The target was a DUF1033 domain-containing protein from Bacillales.

Target sequence: MYKVIYMKADYEPWWQFDGWEQTIQSVKEFDDLAEAKKYLENTLTNFENKFPFKAMKKERFWAFWSEDEIEFCEACDEDIQTYHGVVWEEIGQHTKKL

Starting minibinder sequence: SMSPKEKEYAAIKILQFMLHKVQTGTAEVATLDRLAKKLLGFIPKDETLLISMASALLGTVESMGGESPTKAESEILIEMIEDILEVYAEQN

Predicted structure:
């Protein structure tokens, strides 16, 4: 099974800090790899069109942002960047080979 | 009062702010110094590795002579901040 996850957080999706699941905005699940990759490619293209900045890690995590999307961090006494994160997950593909 | 988990989130947010500013070339040394001191305040005293790493980060910021990090100084800061964030990411 394949998942394309959209998350919105004060950090990039590749950190996966404890509690990152609470930042998830949507999950789209697929049984078929080709359908999942098509959805991923469309999602990434849409975010590239919406946001001027992006980064990728491990060909699995993408972050998108605009400089005006900030949120006051009381602990920092500063405005902190909001990131739109896309995560690719493969689940149930590592079943035992016995 | 802040719970241990709320302090962890605060520390991570401070580190993310510092990382973003250094990566984009918009960091000010005075701001980094203030935030490194706040970071130390959010790390439990028994987290000796994190305290050591955050103390090293603060010491590096305080050794800087300009108003902003140089390119070489920025590369060092990015590595130090990412190393601390990796420790937090691995605690899950």
């Amino acid at each position: 099974m394949y998942k394309v996850i959209y998350m919105k957080a004060d950090y990039e999706p590749w950190w996966q800090f404890d509690g990152w699941e609470q930042t998830i905005q949507s999950v789209k699940e697929f049984d078929d790899l080709a359908e999942a990759k098509k959805y991923l490619e469309n999602t990434l293209t849409n975010f590239e069109n919406k946001f001027p900045f992006k980064a990728m890690k491990k060909e699995r995590f993408w972050a998108f942002w605009s400089e005006d999307e900030i949120e006051f961090c009381e602990a920092c006494d500063e405005d902190i960047q909001t990131y739109h994160g896309v995560v690719w997950e493969e689940i149930g593909q590592h079943t035992k080979k016995l | 009062s802040m719970s241990p988990k709320e302090k962890e989130y605060a520390a991570i947010k401070i580190l993310q702010f510092m990382l973003h500013k250094v990566q984009t070339g918009t960091a000010e040394v005075a701001t980094l110094d203030r935030l490194a001191k706040k970071l130390l305040g959010f790390i439990p005293k028994d987290e000796t590795l994190l305290i050591s790493m955050a103390s090293a980060l603060l010491g590096t910021v305080e050794s800087m002579g300009g108003e902003s990090p140089t390119k070489a100084e920025s590369e060092i800061l990015i590595e130090m901040i990412e190393d601390i964030l990796e420790v937090y990411a691995e605690q899950n």

All structures and effects on binding described here were predicted by computation, and none was measured in the laboratory.

Trial 1 combined Arg34Phe and Glu82His in the binder and ranked far lower than the starting design. Binder Arg34, on helix 2, had formed a salt bridge with target Glu78 and a hydrogen bond to the backbone of target Cys76, while binder Glu82, on helix 4, had rested against target Trp15. A phenyl ring can supply neither polar interaction, a plausible cost, although the variant could not be placed reliably on the target.

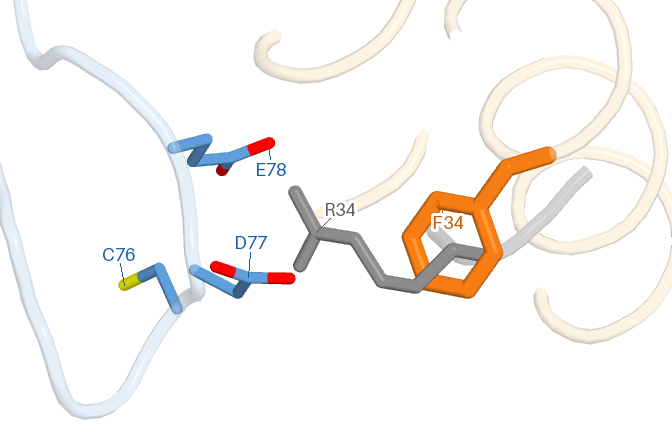
Binder Arg34Phe beside target Cys76, Asp77 and Glu78, with the old side chain in gray, the new one in orange and target residues in blue. Each close-up shows one of several predicted models, with close polar atoms joined by dashes; the text follows the consensus of the predictions, so the two can differ.

In trial 2, Arg34Val with Leu35Phe was strongly disfavored by the calculation. Valine again removed the arginine's polar group, and phenylalanine added bulk where binder Leu35 had touched target Cys76. No dependable complex emerged, but the first two trials together suggested that Arg34 mattered.

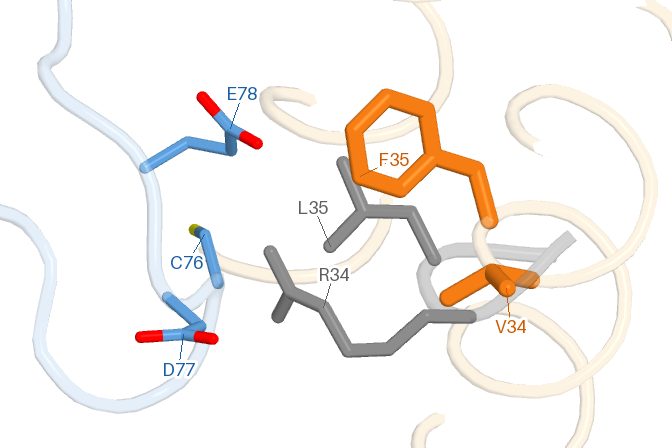
Binder Arg34Val and Leu35Phe near target Cys76, Asp77 and Glu78.

Trial 3, the single substitution Ile12Val, ranked worse. Binder Ile12, on helix 1, had lain against the ring of target Phe17. Valine is one carbon smaller and may have covered that ring less well, though its own contacts could not be established.

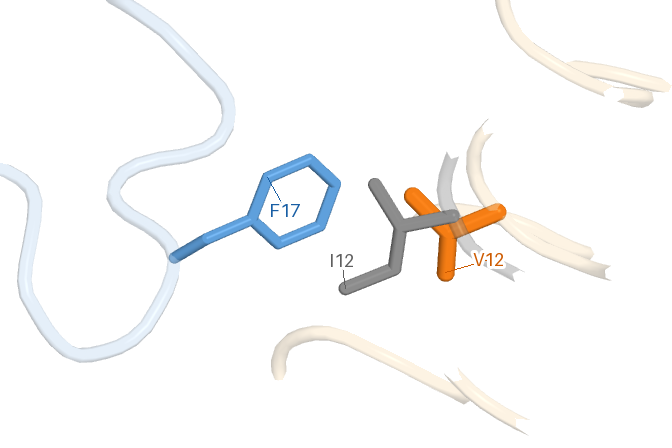
Binder Ile12Val next to target Phe17.

Phe17Tyr and Glu86Ile, paired in trial 4, were predicted to be deleterious. Binder Phe17 had lain along target Glu78, Asp79 and Ile80, and binder Glu86 against target Trp15. The added hydroxyl may have been hard to accommodate, but the binding geometry was uncertain and neither substitution was tested alone.

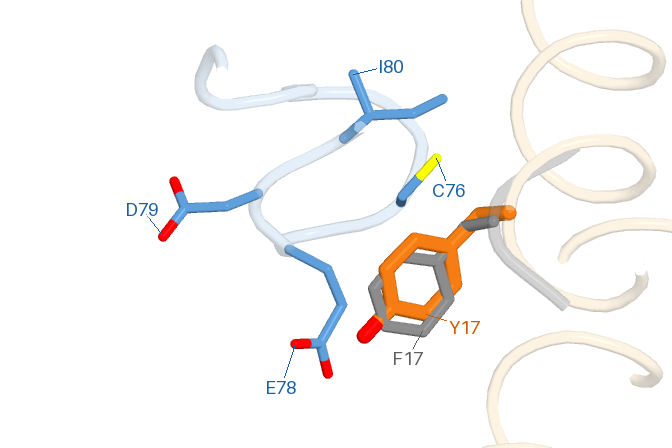
Binder Phe17Tyr with target Cys76, Glu78, Asp79 and Ile80.

With Lys38Ile and Glu82Leu in trial 5, the modelled interface deteriorated. Binder Lys38 had hydrogen-bonded to the backbone of target Ala75 and touched target Cys76. Isoleucine lacks a side-chain donor, which could account for the decline. However, the complex was poorly defined, and the change opposite target Trp15 could equally have contributed.

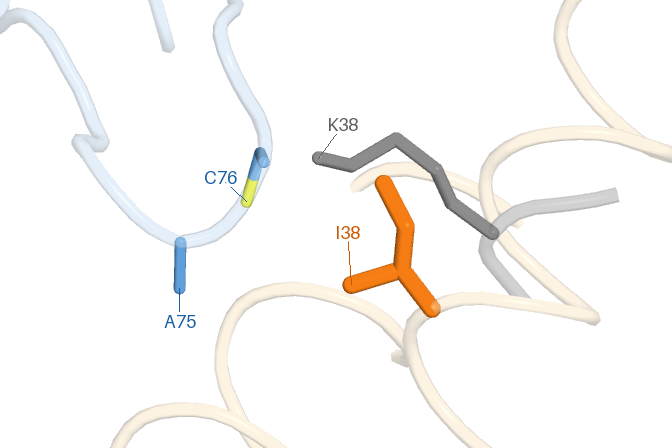
Binder Lys38Ile beside target Ala75 and Cys76.

Trial 6 introduced Phe17Trp and Leu85Arg and ranked far worse. Binder Leu85 had made nonpolar contact with target Trp15 and Phe17. Arginine would bring a charge to that aromatic patch, and tryptophan would need more room along target Glu78 to Ile80. Either might explain why no convincing arrangement was found.

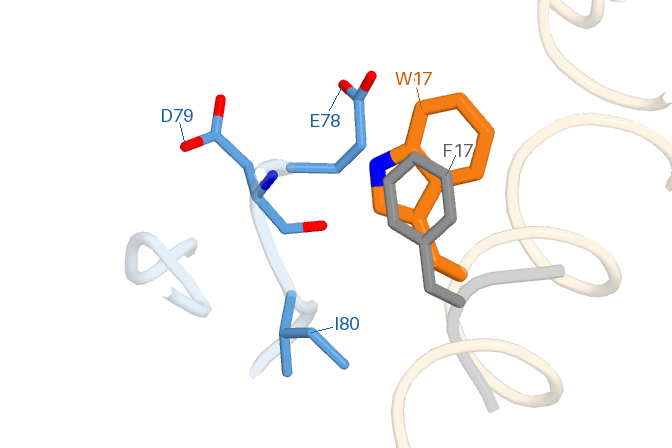
Binder Phe17Trp near target Glu78, Asp79 and Ile80.

In trial 7, Lys38Ile with Asn92Ser was predicted to be highly deleterious. Binder Asn92, at the C terminus, had hydrogen-bonded to the backbone of target Gln16 and Asp18. The shorter serine might not have reached, so the pair may have cost backbone hydrogen bonds at two separate sites. The model was too uncertain to confirm this.

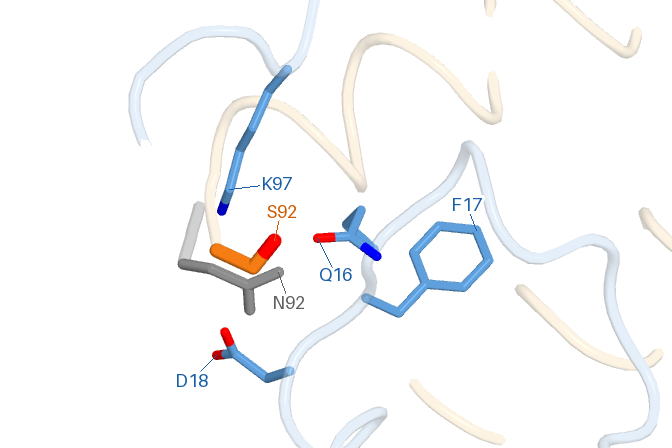
Binder Asn92Ser with target Gln16, Phe17, Asp18 and Lys97.

Trial 8 joined Tyr9Phe to Asn92Glu and ranked lower, leaving the starting sequence as the working design. Binder Tyr9 had only grazed target Asp18 and Gly19. A glutamate at binder position 92 might have been repelled by that same aspartate, although no trustworthy placement was obtained.

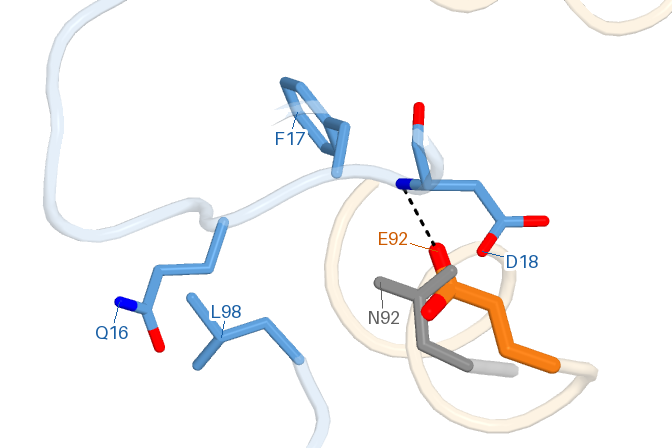
Binder Asn92Glu with target Gln16, Phe17, Asp18 and Leu98.

Tyr9Arg alone, in trial 9, ranked far higher and gave the new working design. The contacts did not explain the gain: the arginine held no consistent partner on the target, and binder Phe17 lost its contact with target Ile80. One possibility was a general attraction between the added positive charge and this acidic target surface.

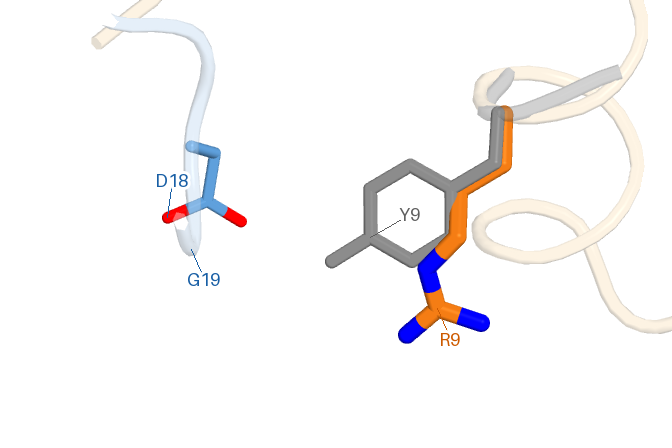
Binder Tyr9Arg near target Asp18 and Gly19.

When trial 10 added Ile12Met and Leu85Trp, the modelled interface deteriorated sharply. Binder Met12 did not maintain the isoleucine's contact with target Phe17, and binder Trp85 touched that ring but, unlike leucine, missed target Trp15. Binder Gln16 and Phe17 gained some packing, but the hydrogen bonds from binder Gln16 to target Glu12 and Trp15 disappeared, as did the salt bridge from binder Lys5 to target Asp18. The new shapes appeared to have shifted how the binder sat.

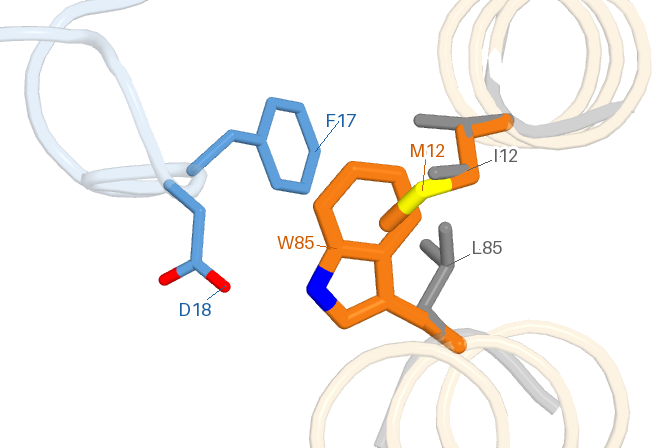
Binder Ile12Met and Leu85Trp by target Phe17 and Asp18, with the old binder superimposed on the new pose.

Trial 11, Phe17Trp with Tyr88Ala, was heavily disfavored by the calculation. Alanine removed the ring with which binder Tyr88 had met target Phe17, while tryptophan enlarged a side chain facing target Glu78. Lost packing and crowding were both plausible causes, and there was no reliable structure to distinguish them.

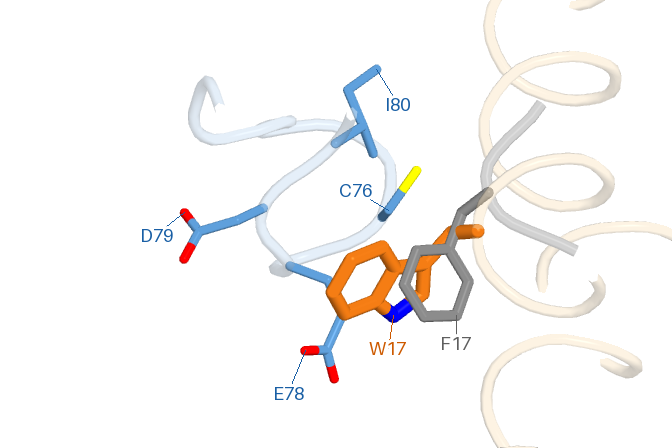
Binder Phe17Trp alongside target Cys76, Glu78, Asp79 and Ile80.

Ile12Leu and Asn92Lys, in trial 12, were predicted to be roughly neutral and were not retained. Binder Leu12 preserved the contact with target Phe17, suggesting that a branched side chain of isoleucine's size sufficed. Binder Asn92 had touched target Asp18 in the working design, whereas lysine lay against target Gln16 and hydrogen-bonded to its backbone.

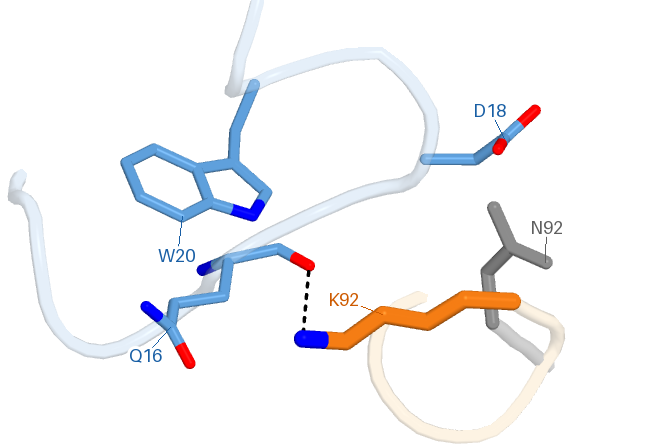
Binder Asn92Lys near target Gln16, Asp18 and Trp20.

Trial 13 paired Lys13Phe with Leu19Phe and ranked much lower. Binder Lys13 had formed a salt bridge with target Asp10 while lying across target Cys73 and Ile80, and binder Leu19 had scarcely reached target Trp15. Loss of the polar partner for Asp10 was a reasonable explanation, but the variant's position was unresolved and an effect of Leu19Phe could not be excluded.

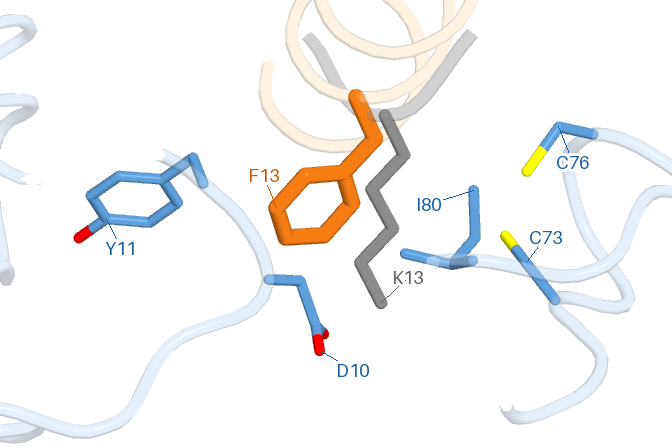
Binder Lys13Phe among target Asp10, Tyr11, Cys73, Cys76 and Ile80.

In trial 14, Lys13Arg with Ile14Val was favored by the calculation, and both entered the working design. Binder Arg13 kept the salt bridge to target Asp10 and the packing against target Cys73 and Ile80. Binder Val14 touched target Ala75 and Cys76, as isoleucine had. With the partners unchanged, the contacts offered no clear reason for the gain.

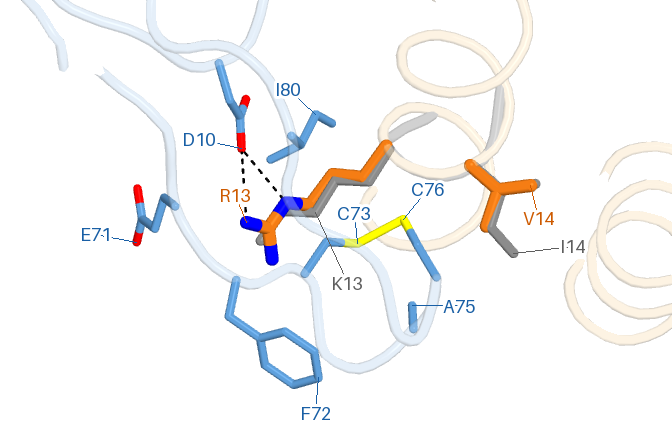
Binder Lys13Arg and Ile14Val with target residues including Asp10, Cys73, Ala75, Cys76 and Ile80.

Trial 15 introduced Arg13Gln and Phe17Val, and the modelled interface improved, so both were carried forward. Binder Gln13 replaced the salt bridge to target Asp10 with a hydrogen bond and kept the same packing partners. Binder Val17 met target Cys76, Glu78 and Ile80, where phenylalanine had met Glu78 and Asp79. Binder Lys21 gained a salt bridge to target Glu78, perhaps because the smaller valine left room. Meanwhile, binder Val14 lost contact with target Ala75, and binder Lys38 exchanged its hydrogen bond to that residue for packing against target Cys76. Neither substitution could be credited separately.

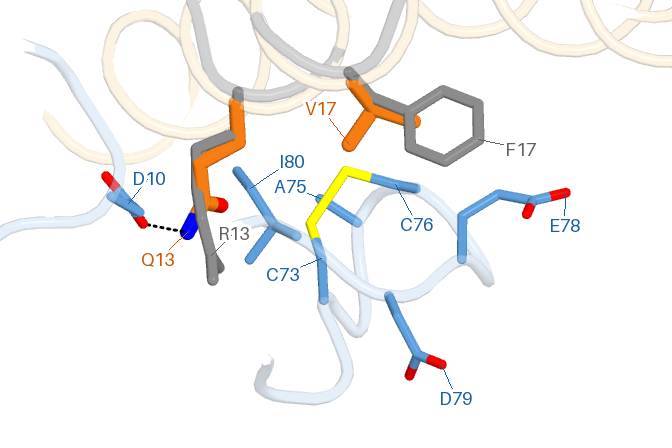
Binder Arg13Gln and Phe17Val with target residues including Asp10, Cys73, Cys76, Glu78 and Ile80.

Glu86Pro, in trial 16, ranked about level with the working design and was not kept. Proline rested against target Trp15, which glutamate had only brushed, and binder Tyr88 and Glu90 gained backbone hydrogen bonds to target Asp18 and Gln16, respectively. These gains may have been offset as binder Ala89 lost contact with target Trp15 and Phe17, and binder Glu90 approached the like charge of target Asp18.

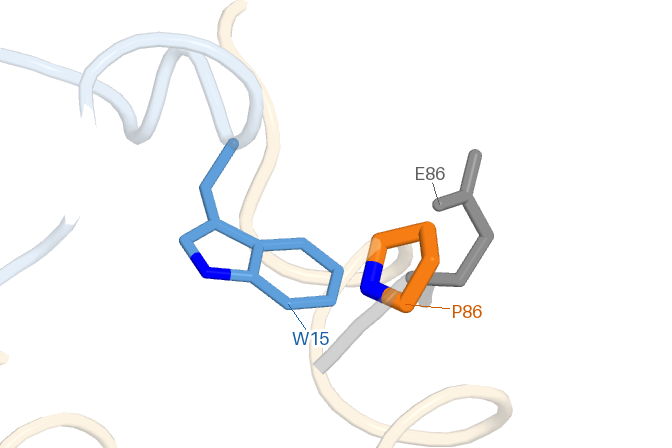
Binder Glu86Pro next to target Trp15.

The best design overall came from trial 15. It differed from the start by Tyr9Arg, Lys13Gln, Ile14Val and Phe17Val, ranked far higher, and had a confidently predicted interface.

Final sequence: SMSPKEKERAAIQVLQVMLHKVQTGTAEVATLDRLAKKLLGFIPKDETLLISMASALLGTVESMGGESPTKAESEILIEMIEDILEVYAEQN

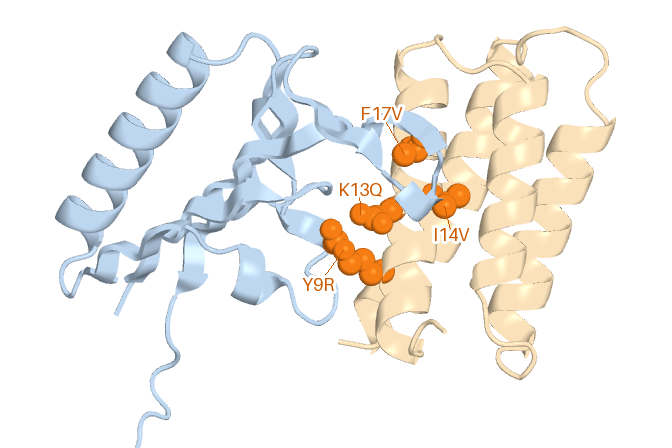
The whole final complex, with the target in pale blue, the binder in pale orange and side chains that differ from the start as orange spheres.

Taken together, the predictions favored a binder that covered target Trp15 and Phe17 with well-fitted, largely nonpolar side chains: isoleucine or leucine at binder position 12, supported by Leu85, Tyr88 and Ala89. Valine at position 12 ranked lower on its own. Pairs containing methionine at 12, arginine or tryptophan at 85, or alanine at 88 ranked far lower.

Along target Cys73 to Ile80, the preferred design had compact valines at binder positions 14 and 17, with Leu35, Lys38 and Phe42 packing from helix 2. Position 13 suited a long polar side chain able both to pack and to bond with target Asp10. Variants with phenylalanine at 13, tyrosine or tryptophan at 17, or replacements of Arg34, Lys38 or Glu82 were disfavored, always in the company of another substitution.

The predictions also favored complementary partners for the target's acidic residues. In the final model, binder Lys5 paired with target Asp18, binder Arg9 now reached target Asp10, binder Lys21 and Arg34 shared target Glu78, and binder Gln16 hydrogen-bonded to target Glu12. Arginine at position 9 was the only substitution predicted to be beneficial in isolation. The favored pattern was positive charge and hydrogen-bond donors facing the acidic residues, with snug packing and no added aromatic bulk at the nonpolar contacts.